Antibody Fv edits against a betaproteobacterial cupredoxin domain

The target is a cupredoxin domain-containing protein from Betaproteobacteria: MLAGAATAGGLAGLSGVTAAIAADAVVDVEIKGNLFVPEAVTITPGTTVRWTNHERRTTHSVLFPAESLESERLLPGDSWQRKFDKPGRHPYTCGPHAEMKGLVVAEQVPFPPK

The starting Fv, numbered sequentially along its heavy chain (HC) and light chain (LC), is: VH: QVQLVQSGAEVKKPGSSVKVSCKASGGTFDKGFISWVRQAPGQGLEWMGWILQEFGDTNYAQKFQGRVIITADESSNTAYMELNSLKSEDTAVYYCAKLLREKISPGNISNTHRLEIWGQGTMVTVSS VL: DIVLTQTPLSLPVSLGDQASISCRSSQSLLYSSGNTELHWYLQKPGQSPKLLIYKVSNRLSGVPDRFSGSGSGTDFTLKISRVEAEDLGVYFCSQLSHDLRWTFGAGTKLELK

Structure prediction before any mutation:
């Protein structure tokens, strides 16, 4: 349920540890320059990730091939959200641009870390 | 409910220009993009270009590059298409169309689908 | 730009006939996901085009189930199982490329024999 500031890498998410609150956390990933920025995010289960297409002349999608899940095609300015309720690793790519790589890692991180 | 209302029919001489307006009513102008598509009598649909409303960026079909100018005025909720150096083969109905996304289900995964809104069309006749 | 070629250009029918309209693209519309921005429109005389089917096979709300779309890659088909008078008009396929370039087939006129 809680999320600190999202950073790339495993336990780097501990740098933003936040006290428990009632509202769900949202972590933003920007799509620009044919990249997912940041490329990897580490979150706690219950966190929503929001992808926003900042391109002006191209469309993108968020495709999780192992899960057979793809967002609608994101036009310039569109966004798409997914809440991650369970621990797991979720590699993803862009449907039109298979070279674009991304990763969501949802992991239960006790405070302090074990 | 958003509607697109276009300016009235025009008769033009070869070599002149035409500027067609497309006004959004019953909603907001502020998101997505407006495309312009034309249809010569008895012919198919032909995409001319779009404007990205929020930022003003444009993209034009190759055939019209250098002759078409698409603009938008957010304060009046109106987009414009200007076609220069008119020829008789530019006689057509000119449509504006707006592409929107509409959310269709809440839950852990947001979903949207395409919603298209077309103007009524503007007849432009080019004759000497 | 991607060229869409429709056949036939004219399709005379009797009411109640099955109709089939082909759209072929100059390049594959298949991405790694298989999601394809290939759409079908109907334009009745004096009206603007109206979207019928989006992304190959998805009927827009309110479109009768006698309309179906199929295909993949470069070859796409719109079928009408039993043509009714309200179905007469010109059918267009269209595609929206990943770089936001919108192109249309030349159209197929569905008309009474």
């Amino acid at each position: 349920m809680l999320a600190g500031a999202a950073t790339a890498g495993g336990l780097a998410g501990l740098s933003g540890v936040t006290a428990a609150i009632a509202a769900d956390a949202v972590v933003d990933v920007e799509i620009k320059g044919n990249l997912f920025v940041p490329e990897a995010v580490t979150i706690t289960p219950g966190t929503t990730v929001r992808w926003t297409n900042h391109e002006r002349r191209t469309t993108h999608s968020v495709l999780f091939p192992a899960e057979s899940l793809e967002s609608e095609r994101l036009l310039p300015g569109d966004s798409w959200q997914r809440k991650f309720d369970k621990p797991g690793r979720h590699p993803y790519t862009c449907g039109p641009h298979a070279e674009m790589k991304g990763l969501v890692v949802a992991e239960q991180v006790p405070f302090p870390p074990k | 409910q958003v509607q697109l209302v276009q300016s009235g029919a025009e008769v033009k001489k070869p070599g002149s220009s035409v500027k067609v307006s497309c006004k959004a009513s019953g909603g907001t102008f502020d998101k997505g993009f407006i495309s312009w598509v034309r249809q010569a009598p008895g012919q198919g649909l032909e995409w001319m270009g779009w404007i990205l409303q929020e930022f003003g960026d444009t993209n034009y079909a190759q055939k019209f590059q250098g002759r078409v100018i698409i603009t938008a005025d957010e304060s009046s909720n109106t987009a414009y298409m200007e076609l220069n150096s008119l020829k008789s083969e530019d006689t057509a109905v000119y449509y504006c169309a707006k592409l929107l996304r509409e959310k269709i289900s809440p839950g852990n995964i947001s979903n949207t689908h395409r919603l298209e809104i077309w103007g009524q069309g503007t007849m432009v006749t080019v004759s000497s | 730009d991607i060229v869409l070629t429709q056949t036939p250009l004219s399709l005379p029918v009797s009411l109640g006939d099955q109709a089939s309209i082909s759209c072929r693209s100059s390049q594959s519309l298949l991405y790694s996901s298989g999601n394809t921005e290939l759409h079908w429109y109907l334009q009745k005389p004096g009206q603007s085009p109206k979207l019928l089917i989006y992304k190959v096979s998805n009927r827009l709300s309110g479109v009768p189930d006698r309309f179906s779309g199929s295909g993949s890659g470069t070859d796409f088909t719109l079928k009408i199982s039993r043509v009714e008078a309200e179905d007469l008009g010109v059918y267009f396929c269209s595609q929206l490329s990943h770089d936001l370039r919108w192109t249309f087939g030349a159209g197929t006129k569905l008309e009474l024999k």

All structures and binding effects described here come from prediction rather than measurement.

The first trial changes HC arginine 101 to phenylalanine and LC leucine 100 to tyrosine, and is predicted to be severely damaging. No reliable complex emerges. In the parent sequence, the best design at each stage, Arg101 forms a salt bridge with target Asp78 and hydrogen-bonds to the target Arg73 backbone, which phenylalanine's side chain cannot do. Tyrosine may also crowd Leu100's site against target Arg57, Thr58, Thr59 and Pro76.

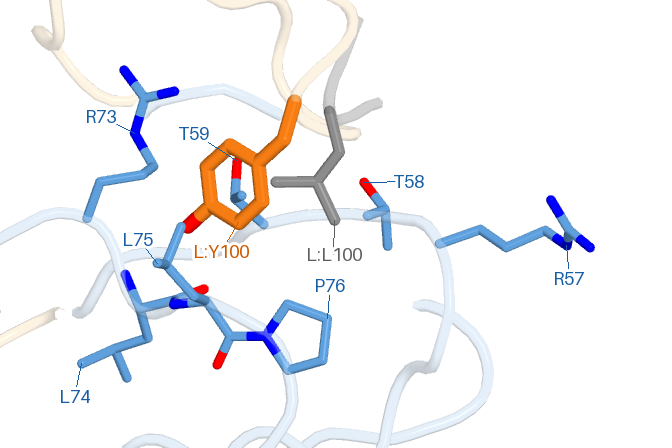
LC leucine 100 (gray) to tyrosine (orange), overlaid on the parent pose, with target Arg57 to Thr59 and Arg73 to Pro76 in blue. In every panel, a dashed line is a polar contact in that particular model; the text follows the consensus of the predictions, so the two can differ.

Changing HC phenylalanine 55 to tyrosine and HC asparagine 108 to threonine is predicted to be tolerated, without gain, so the parent stays. Either ring rests against target Arg56. Thr108 gives up asparagine's hydrogen bonds to target Lys83 and Asp85, and HC Ile109 loses its packing, suggesting that these contacts contribute little.

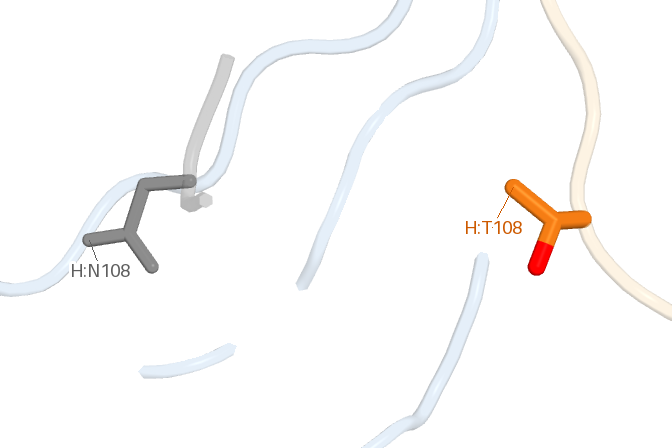
HC asparagine 108 to threonine, with the parent overlaid on the new pose and no target residue close enough to draw.

HC leucine 52 to valine, with LC lysine 55 to tyrosine, gives a far poorer predicted binder whose placement is uncertain. Valine may be too short to reach target Arg56 and Pro76 as leucine does, while tyrosine lacks the charge for lysine's salt bridge to target Glu72.

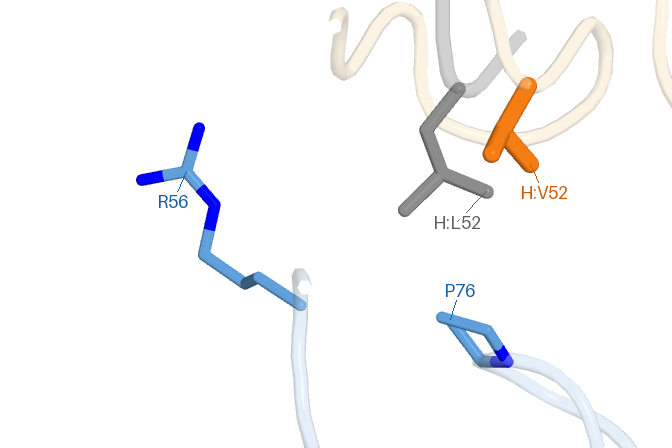
HC leucine 52 to valine beside target Arg56 and Pro76.

The next trial, HC tryptophan 50 to glutamate with HC arginine 101 to methionine, is predicted to impair binding greatly and yields no dependable structure. Trp50 only grazes target Arg56, though it may support neighbouring loops. Methionine retains much of arginine's length but no charge to pair with target Asp78.

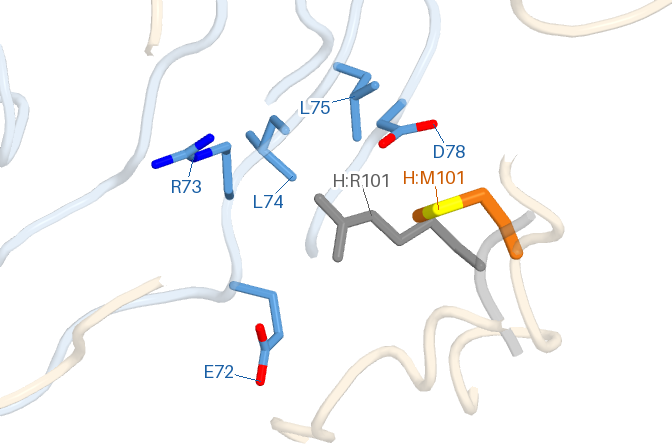
HC arginine 101 to methionine beside target Glu72 to Leu75 and Asp78.

Together, HC phenylalanine 33 to leucine and HC glutamate 102 to arginine are predicted to be advantageous, and both enter the parent sequence. Local contacts do not explain the gain: Leu33 loses the ring's contact with target Leu75, and neither residue at 102 holds the target steadily. The binder shifts, however. HC Asn59 gains a hydrogen bond to target Arg57, and HC Asn108 leaves target Lys83 and Asp85 for Trp80 and the Gln81 backbone.

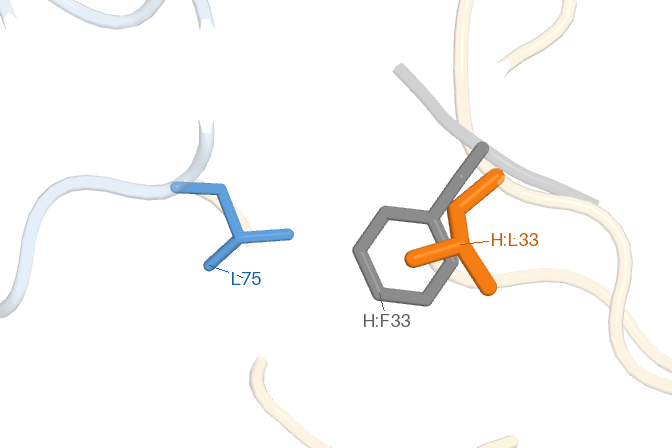
HC phenylalanine 33 to leucine beside target Leu75.

HC proline 106 to leucine and LC glutamate 37 to arginine make a variant far inferior by the score, with no credible pose. Pro106 has no persistent target contact but may constrain its loop. Glu37 lies at the edge of target Arg73, where another positive charge could be repelled.

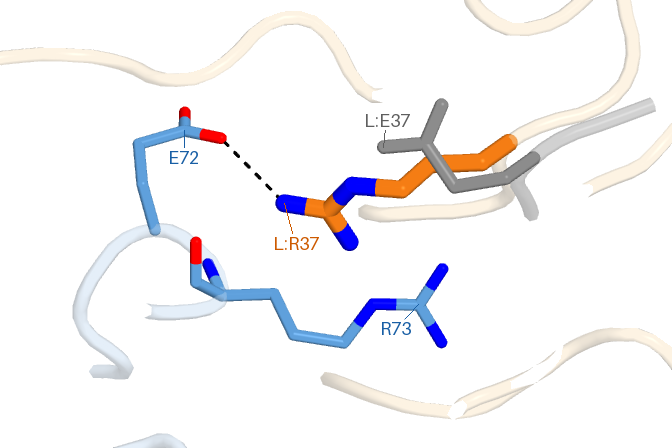
LC glutamate 37 to arginine beside target Glu72 and Arg73.

For HC asparagine 108 to glycine with LC leucine 100 to phenylalanine, predicted binding is heavily impaired and the complex is unresolved. Glycine removes the side chain that meets target Trp80 and Gln81, and may loosen the loop. Phenylalanine may fit poorly where leucine nestles among target Arg57, Thr59, Leu75 and Pro76.

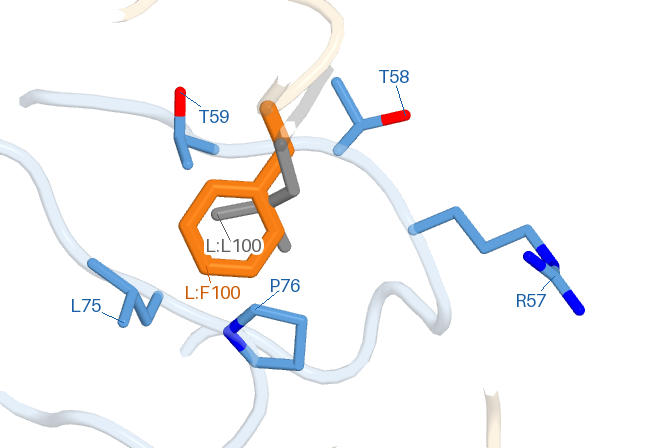
LC leucine 100 to phenylalanine beside target Arg57 to Thr59, Leu75 and Pro76.

Changing HC asparagine 108 to glutamine and HC histidine 113 to aspartate produces a poorer predicted binder. His113 hydrogen-bonds to target Arg73 and lies against it and Leu75. Aspartate keeps none of this, despite a charge complementary to arginine, so reach and shape may matter more here. Gln108 also disengages, and in the shifted pose HC Asn111 releases target Leu75 and Asp78.

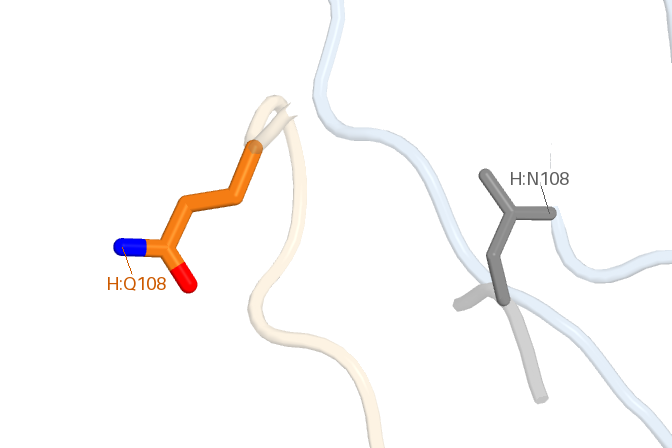
HC asparagine 108 to glutamine, with the parent overlaid on the new pose and no target residue within drawing range.

LC tyrosine 31 to phenylalanine, paired with LC glutamate 37 to isoleucine, is predicted to be damaging. Phe31 still sits against target Arg73 and Pro96, and Ile37, like glutamate, only brushes Arg73. A backbone hydrogen bond from LC Ser33 to target Glu70 disappears, but the contacts otherwise offer little explanation.

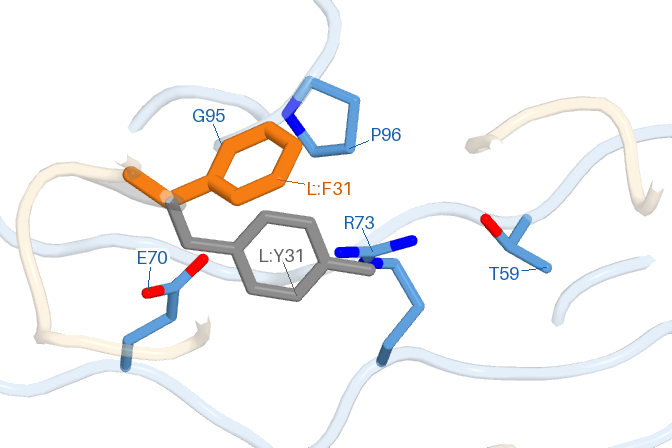
LC tyrosine 31 to phenylalanine beside target Thr59, Glu70, Arg73, Gly95 and Pro96.

HC histidine 113 to arginine and LC histidine 98 to aspartate are together predicted to impair binding severely, leaving no trustworthy arrangement. Arg113 would bring like charge toward target Arg73. His98 bonds to target Thr58 and Thr59 through its backbone, which aspartate could preserve, but aspartate has no ring to lay against target Pro96.

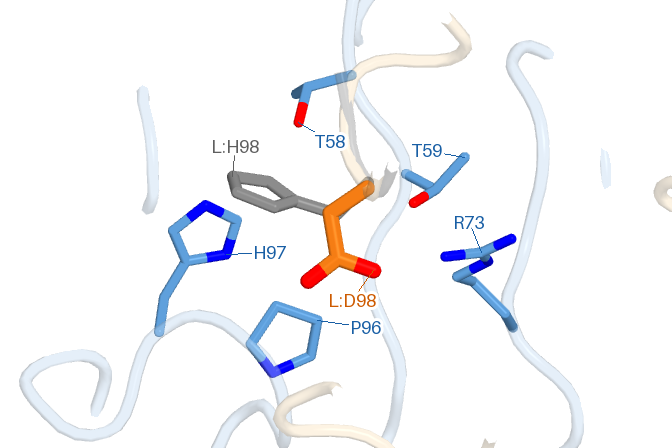
LC histidine 98 to aspartate, overlaid on the parent pose, beside target Thr58, Thr59, Arg73, Pro96 and His97.

With HC threonine 58 to tryptophan and HC histidine 113 to tyrosine, the design is far inferior by the score. It cannot be placed reliably on the target. Tryptophan's bulk may disturb the backbone hydrogen bond from Thr58 to target Arg57, and tyrosine needs more room than histidine near target Arg73 and Leu75.

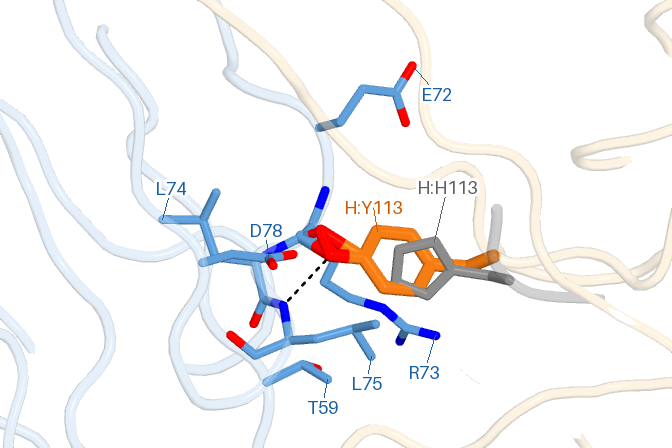
HC histidine 113 to tyrosine beside target Thr59, Glu72 to Leu75 and Asp78.

Combining HC asparagine 111 to tyrosine with HC histidine 113 to tyrosine is predicted to be strongly damaging. Tyr113 can be accommodated here, bonding to the backbone of target Arg73 and Leu74, but it loses histidine's bond to the Arg73 side chain. Tyr111 touches target Leu75 and Asp78 without asparagine's hydrogen bond to the latter. Light-chain contacts with target Glu70, Arg73 and Pro76 also lapse, perhaps because the larger rings displace their neighbours.

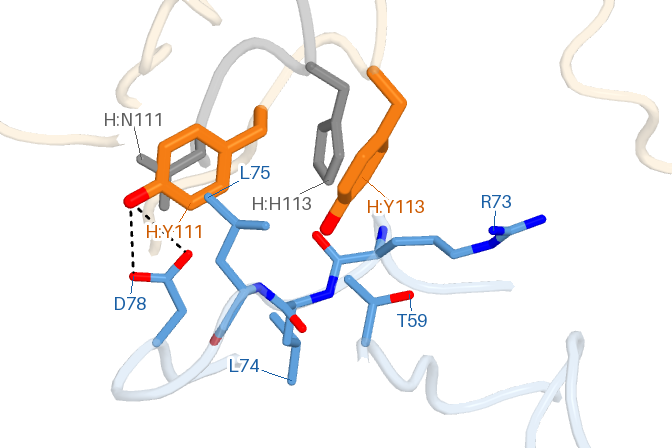
HC asparagine 111 and histidine 113, each changed to tyrosine, beside target Thr59, Arg73 to Leu75 and Asp78.

HC leucine 52 to methionine with LC glutamate 37 to tyrosine is predicted to improve binding, and both edits join the parent sequence. Flexible Met52 keeps target Pro76 and exchanges Arg56 for the hydrophobic Leu75. Where glutamate makes only glancing contact, Tyr37 lies against target Arg73 and hydrogen-bonds to its backbone and to Glu72. Either edit may account for the gain, which comes despite lost hydrogen bonds from HC Asn59 to target Arg57 and from the LC Ser33 backbone to target Glu70.

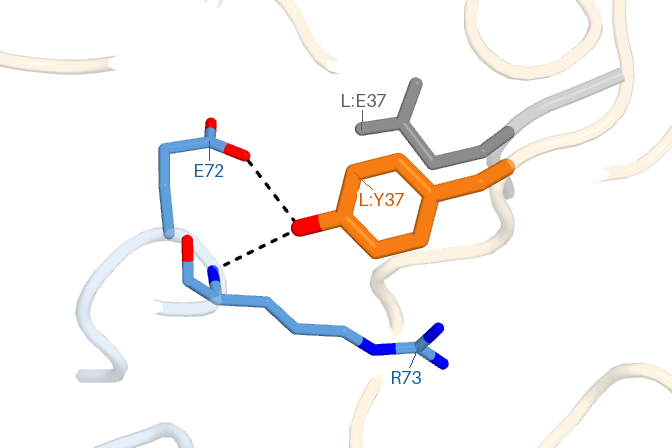
LC glutamate 37 to tyrosine beside target Glu72 and Arg73.

Changing LC tyrosine 31 to glutamate and LC leucine 100 to valine gives a much poorer predicted binder, with no convincing complex. Glutamate removes the aromatic surface against target Arg73 and Pro96, while valine may fall short of target Thr59, Leu75 and Pro76.

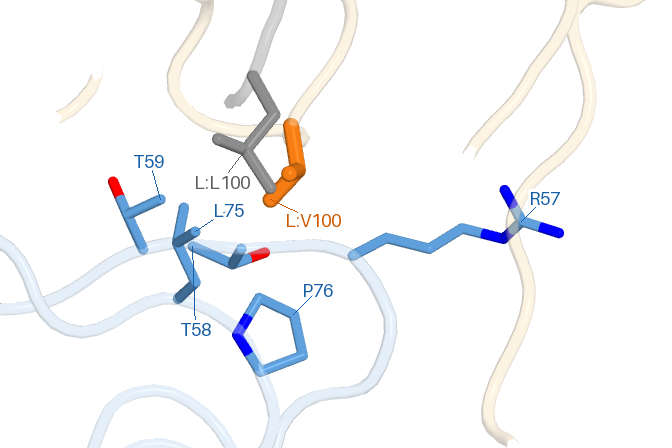
LC leucine 100 to valine beside target Arg57 to Thr59, Leu75 and Pro76.

The best design carries HC Leu33, Met52 and Arg102 and LC Tyr37. It is a far better predicted binder than the start, with a moderately confident interface: VH: QVQLVQSGAEVKKPGSSVKVSCKASGGTFDKGLISWVRQAPGQGLEWMGWIMQEFGDTNYAQKFQGRVIITADESSNTAYMELNSLKSEDTAVYYCAKLLRRKISPGNISNTHRLEIWGQGTMVTVSS VL: DIVLTQTPLSLPVSLGDQASISCRSSQSLLYSSGNTYLHWYLQKPGQSPKLLIYKVSNRLSGVPDRFSGSGSGTDFTLKISRVEAEDLGVYFCSQLSHDLRWTFGAGTKLELK

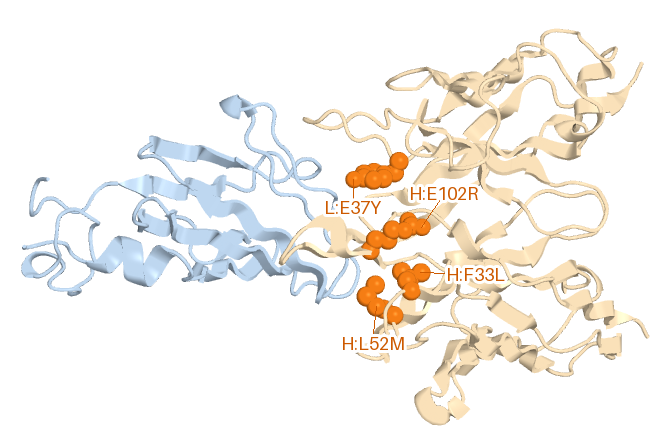
The final complex, with the target pale blue, the binder pale orange and the changed side chains as orange spheres.

Because the edits come in pairs, preferences at single positions remain inferences. The predictions favor surrounding target Arg73 with rings, namely LC Tyr31, Tyr37 and His98 and HC His113, and covering target Leu75 and Pro76 with medium-sized hydrophobic side chains, HC Met52 and LC Leu100. Charged partners in the model are HC Arg101 for target Asp78, LC Lys55 for target Glu72 and HC Asp57 for target Arg56. Small polar residues supply hydrogen bonds, HC Asn111 to target Asp78 and LC Ser33 and Asn35 to target Glu70, while the HC Thr58 and LC His98 backbones hold the target's Arg57 to Thr59 loop. The predictions disfavor variants that neutralize HC Arg101 or LC Lys55, put arginine at LC 37 or HC 113, replace the rings around target Arg73 with acids, or exchange LC Leu100 for an aromatic or shorter side chain.